# Nanobody substitutions against a Tumebacillus dehydratase

Target, 3-hydroxyacyl-ACP dehydratase from Tumebacillus: MDVKSILPHRAPFLFVAEVVEILPMERAEAISNLPSEAVQDNTVPLWYAAEFLAQTGALAVLAGRPGGERTLMTGIEGMRLLTEVPADRPLRAEVTVLGEKRGMGKRRGQVWQGATLVAEGVIWYARTWS

Starting nanobody: QVQLVESGGGLVQAGGSLTLSCVASGRTSSILLMGWFRQAPGKEREFVAAINWRRGRTNYADSVKGRFTISRDDAKNTVYLQMNSLKPEETAVYYCAAFGVRIGPDGLIPKWYWGQGTQVTVSS

Folding the sequences together gives this model.
Amino acid sequence: MDVKSILPHRAPFLFVAEVVEILPMERAEAISNLPSEAVQDNTVPLWYAAEFLAQTGALAVLAGRPGGERTLMTGIEGMRLLTEVPADRPLRAEVTVLGEKRGMGKRRGQVWQGATLVAEGVIWYARTWS
Amino acid sequence: QVQLVESGGGLVQAGGSLTLSCVASGRTSSILLMGWFRQAPGKEREFVAAINWRRGRTNYADSVKGRFTISRDDAKNTVYLQMNSLKPEETAVYYCAAFGVRIGPDGLIPKWYWGQGTQVTVSS
């Protein structure tokens, strides 16, 4: 699935309110801002979950290579909402780096609300130098 | 902006111990991770250890696991690296580093802060 089919064209807002854990090139876990600050609906759309996972996973990857490299989300795979997700509570993301080769890689992500898994997917990325 | 100042380097015999300190000042609320890198003459700067700023979870290079311990004093914005059982090949300049991010047009932009470095010399 092409990233552009899910995410808005403009630059995203920072959705990460609190970082729970960063293990460089291994995993990251974060708590979101309230989704209602970024969406008008009472529920969280798929694009919000995808971007929140992308930002959370980028923490692990960016922390692995000092020197100002960036990452670009290049694709998503199997990204879906598993339930209706209320927008008036924060989300928690868990992202695991699955591997990287020649500056390209993928991460598995899960989004939780309380004890409920509410979204999941795989995020492809590439490192860039600008 | 964040400034990092290291201290505690010096000369030590192989098998000995040293403790490095790094004091962070400035906009430290933006720091997510702090840690240590080192650079021996003629080599690339390499990761040594890191600590997650809020939750305290630690991560180490394989070469130092079990011998080095990273810790922090949140009240003083200070990170420590306790180095035990030092080996001559660990002679290097040790750099304190802090990692943060900000939002940019295409996602997160990494921001790294570096200290000036402190020399550690391990003699045979």

The target site combines strands bearing acidic E18, E21 and E29 and hydrophobic V19 and I22, a helical surface with L59, L62 and A63, and loops carrying P24 and P66. Numbering is sequential along each chain, not an antibody scheme.

All structures and outcomes here are computed predictions, untested by experiment. Each mutant is compared with the parent sequence, the best design so far.

## N52S, W53L, D106E

Problem: What follows from N52S and W53L in CDR2, with D106E in CDR3?

Solution: The mutant is predicted to be advantageous and becomes the parent sequence. Binder position 52 trades a hydrogen bond to the target's I22 backbone for one to E21, while 53 and 106 hold no steady contact. The pose shifts, bringing binder L33, F47 and A50 against target P24 but breaking binder R55's salt bridge to target E18. No single substitution can take the credit.

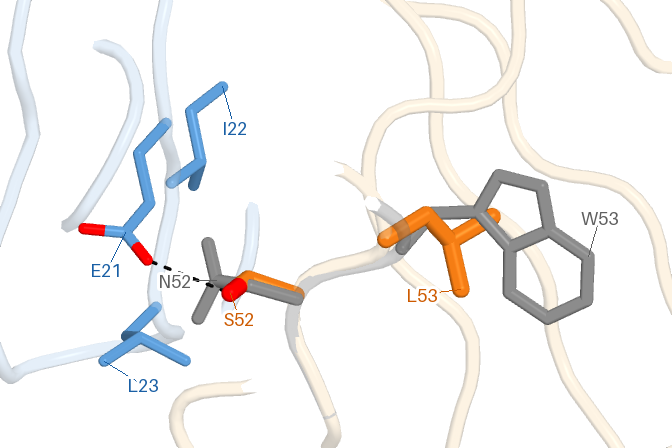
N52S and W53L on the new pose, with old side chains gray, new ones orange, and target E21, I22 and L23 blue. The close-ups each come from a single predicted structure, whose polar contacts are dashed; only those that persist from model to model count as bonds in the text.

## S52E, R55L, T58L

Problem: How does CDR2 take S52E, R55L and T58L?

Solution: Together they are predicted to be severely damaging, and no reliable pose emerges. In the parent sequence, S52 hydrogen-bonds to target E21, R55 pairs with target E29, and T58 is peripheral. Adding negative charge and removing positive charge plausibly suits these acidic strands poorly.

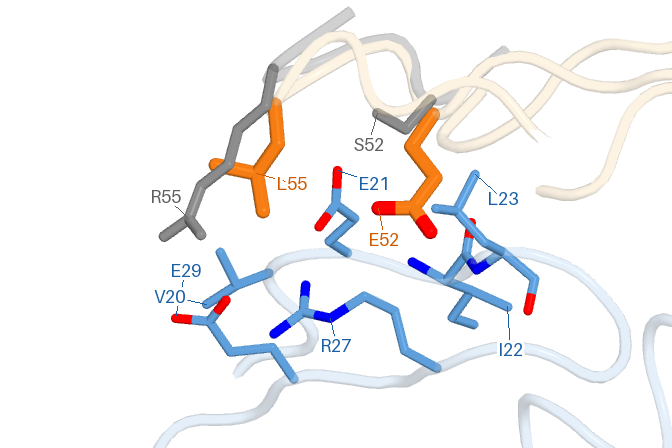
R55L and S52E overlaid on the parent pose, near target E21, R27 and E29.

## S52H, I103Y

Problem: What about S52H with I103Y in CDR3?

Solution: This pair is also predicted to be highly damaging, with its placement uncertain. Larger rings may not fit where serine meets target E21 and isoleucine meets target L14, A17 and E18.

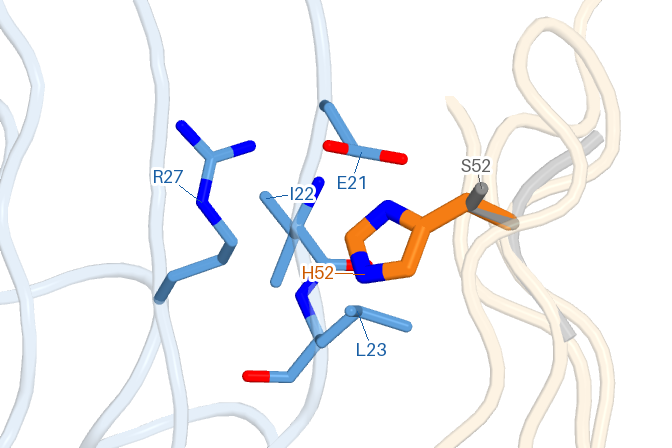
S52H overlaid on the parent pose, near target E21, I22 and L23.

## L33W, W112Y

Problem: How do L33W in CDR1 and W112Y in CDR3 fare?

Solution: A damaging effect is predicted, without a dependable pose. Tryptophan might crowd target P24, where binder L33 rests, or tyrosine might cover target A63 and P66 less well than binder W112.

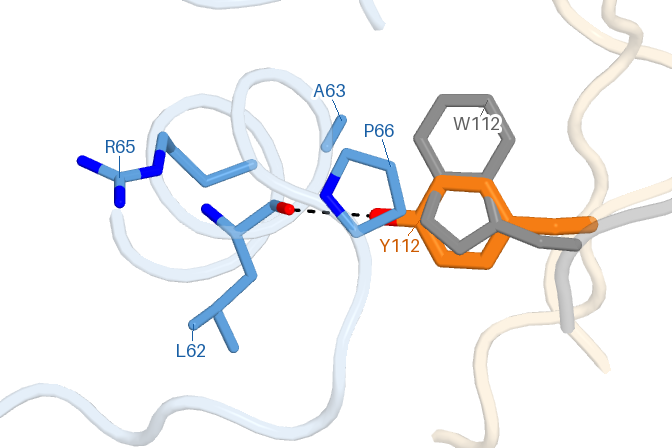
W112Y with target L62, A63 and P66.

## R55F, I103L

Problem: What do R55F and I103L do?

Solution: They are predicted to be strongly damaging, leaving the pose unresolved. Phenylalanine cannot keep the salt bridge to target E29, although leucine's different branching beside target L14, A17 and E18 may also matter.

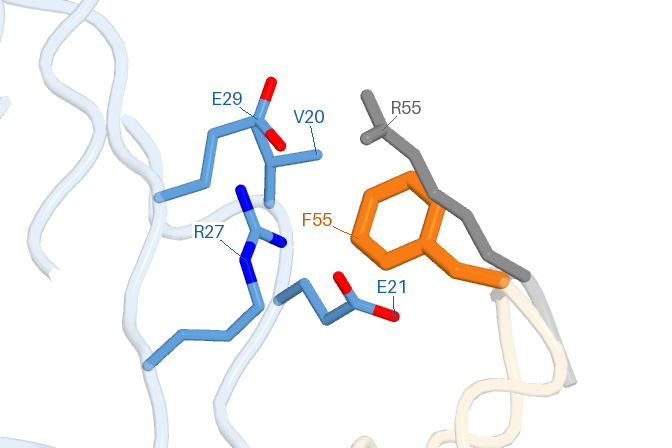
R55F overlaid on the parent pose, near target E21, R27 and E29.

## S30D, G100R

Problem: What happens with S30D in CDR1 and G100R in CDR3?

Solution: The pair is predicted to be advantageous and is carried forward. Neither position steadily touches the target before or after, so contacts do not explain the gain.

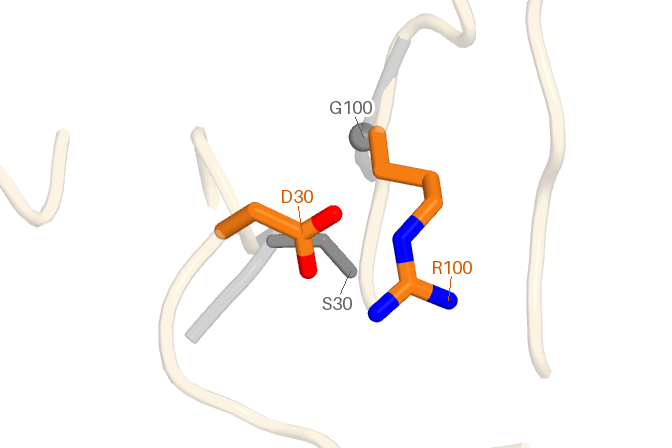
S30D and G100R, with no target residue near enough to draw.

## N59Y, V101I, P105V

Problem: How does N59Y in CDR2 combine with V101I and P105V in CDR3?

Solution: The prediction is severely damaging, with no trustworthy pose. Binder N59 hydrogen-bonds to the target's P24 backbone, and binder V101 sits against target V19 and L59; extra bulk could disturb either fit. Binder P105 has no steady contact to lose.

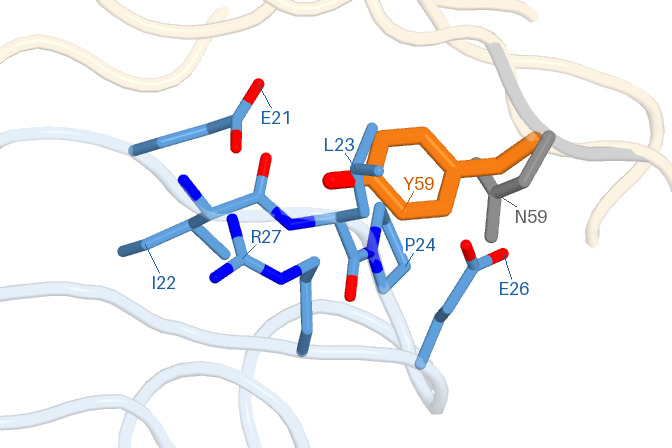
N59Y overlaid on the parent pose, near target L23, P24 and E26.

## I31T, G107N

Problem: What comes of I31T in CDR1 and G107N in CDR3?

Solution: Predicted to be advantageous, they join the parent sequence. Binder position 31 still lacks steady contact, and 107 still only grazes target L14. The benefit may be indirect: binder R55 gains a salt bridge to target E21, and binder P110 reaches target L59.

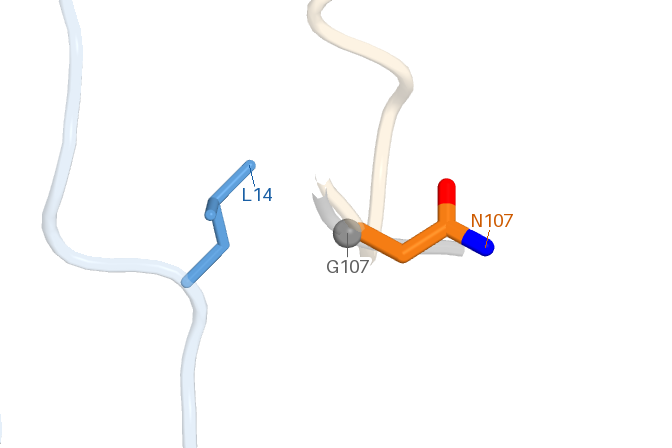
G107N beside target L14.

## L33A, F99I

Problem: What is the effect of L33A in CDR1 with F99I in CDR3?

Solution: The mutant is predicted to be advantageous, and both substitutions stay. Alanine gives up target P24 and only brushes I22, while binder position 99 moves from target I22 and A63 onto P24. Binder V101 now reaches target I22, suggesting that smaller side chains let this hydrophobic patch repack.

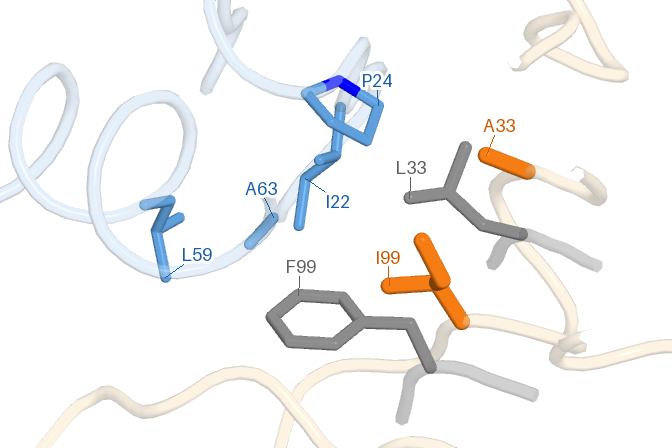
F99I and L33A with target I22, P24 and A63.

## T58A, P110R

Problem: Where do T58A in CDR2 and P110R in CDR3 lead?

Solution: They are predicted to be very damaging. Binder position 58 stays marginal. Arginine retains target L59 and L62 and hydrogen-bonds to the A58 backbone, but loses A63. A long, charged side chain probably suits this nonpolar surface less than compact proline.

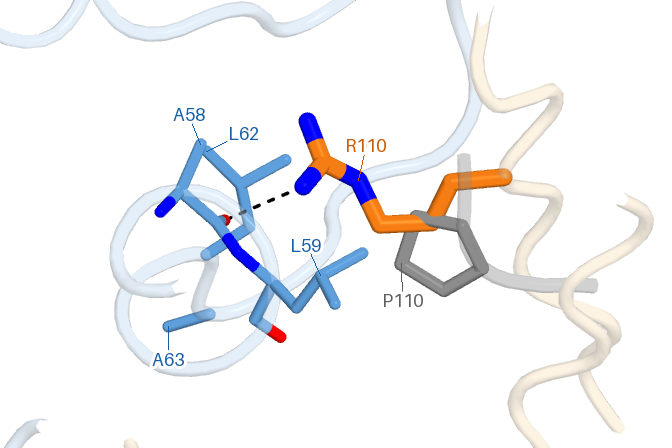
P110R with target A58, L59, L62 and A63.

## A50N, N107H, P110A

Problem: And A50N in CDR2, with N107H and P110A in CDR3?

Solution: A strongly damaging result is predicted. Binder N50 adds a hydrogen bond to the target's P24 backbone and binder H107 remains peripheral, but A110 loses proline's hold on target L59, L62 and A63. That lost packing is a likely, though unisolated, cause.

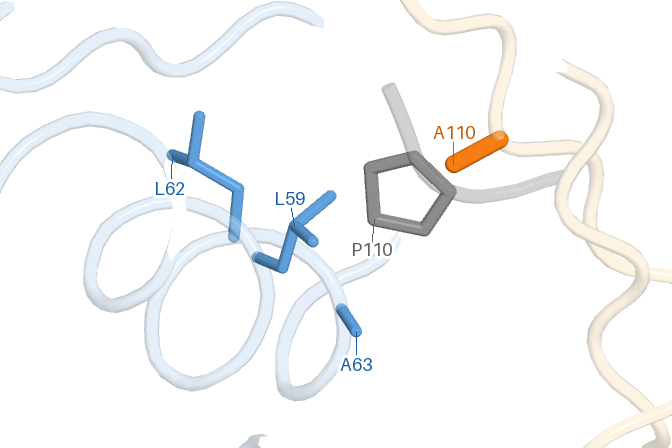
P110A with target L59, L62 and A63.

## V101S, L108W

Problem: How does CDR3 respond to V101S and L108W?

Solution: The pair is predicted to be severely damaging. Small, polar serine keeps target V19 but loses I22 and L59. Tryptophan keeps target L14 but loses V16, Q55 and L59. Both apparently erode the hydrophobic packing.

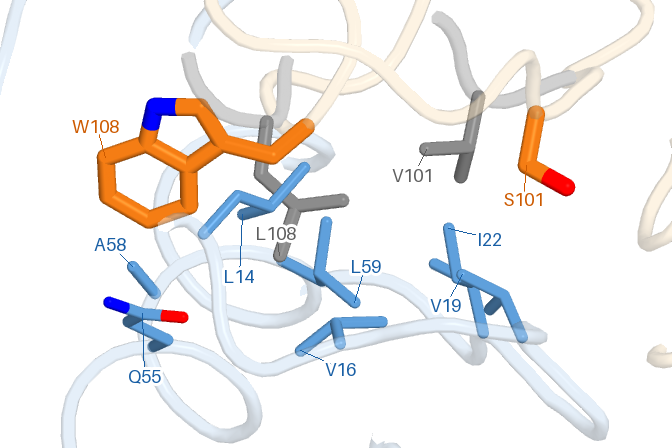
L108W and V101S with target L14, V19, I22 and L59.

## R57Q, L108F

Problem: What if R57Q in CDR2 accompanies L108F?

Solution: This is predicted to be damaging. Phenylalanine preserves leucine's partners, whereas glutamine gives up the salt bridge to target E21. The lost charge may be responsible, even though binder R55 picks up a bridge to that glutamate.

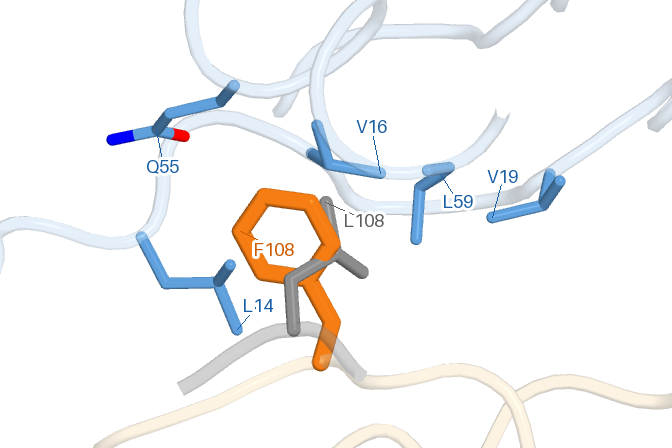
L108F with target L14, V16, Q55 and L59.

## L32W, L108Y

Problem: How do L32W in CDR1 and L108Y perform?

Solution: They are predicted to be highly damaging. Tryptophan adds target V20, and tyrosine hydrogen-bonds to the target's Q55 backbone while losing V16. Binder framework residues F37 and F47 leave target P66 and P24, so the bulk may unseat the nanobody.

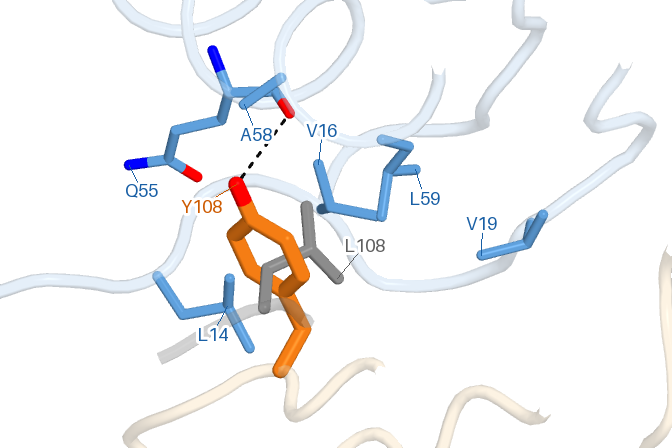
L108Y with target L14, V16, Q55 and L59.

## A50W, W112V

Problem: What results from A50W in CDR2 and W112V in CDR3?

Solution: The predicted effect is damaging. Binder position 50 still meets target P24, but valine touches only target G64, giving up L62, A63, P66 and a backbone hydrogen bond. It seems too short to replace tryptophan.

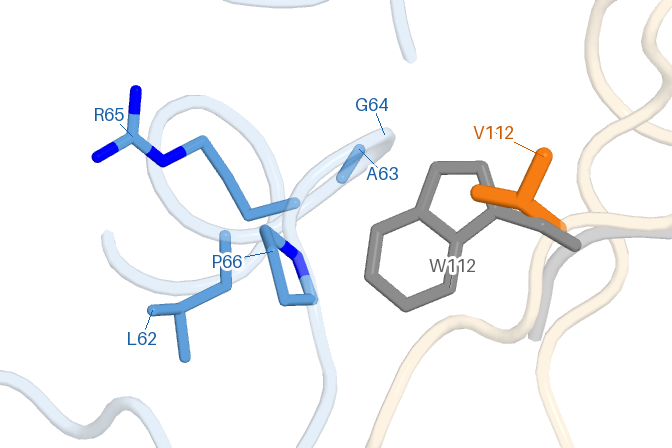
W112V with target A63, G64 and P66.

## What the target wants

The best design, predicted to be far better than the start, carries S30D, I31T, L33A, N52S, W53L, F99I, G100R, D106E and G107N.

Its sequence: QVQLVESGGGLVQAGGSLTLSCVASGRTSDTLAMGWFRQAPGKEREFVAAISLRRGRTNYADSVKGRFTISRDDAKNTVYLQMNSLKPEETAVYYCAAIRVRIGPENLIPKWYWGQGTQVTVSS

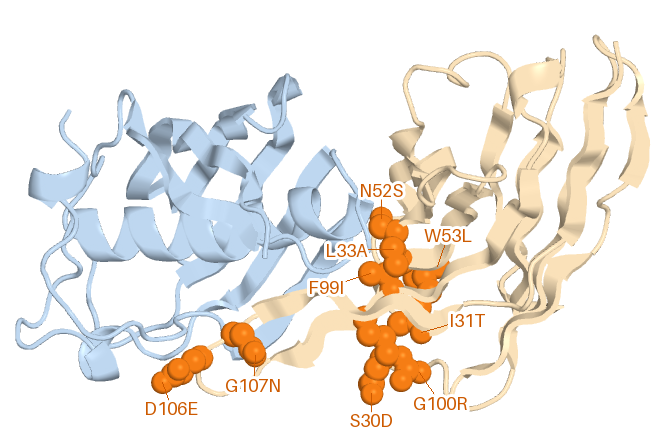
The final complex, with the target pale blue, the binder pale orange and substituted side chains as orange spheres.

Along the target's acidic strands, the predictions favor a binder with arginines at 54, 55 and 57 and small, hydrogen-bonding S52. Around target P24, they favor packing by binder F47, A50 and I99, with N59 bonding to the target backbone.

On the hydrophobic surface, they favor modestly sized binder L32, V101, L108 and P110, with aromatic F37, W112 and W114 covering target P66.

They disfavor mutants that enlarge binder position 52, remove the charge at 55 or 57, put aromatics at 108, or replace P110 or W112, and a new hydrogen bond does not necessarily repay lost packing. Because the substitutions come in groups, each positional preference remains an inference.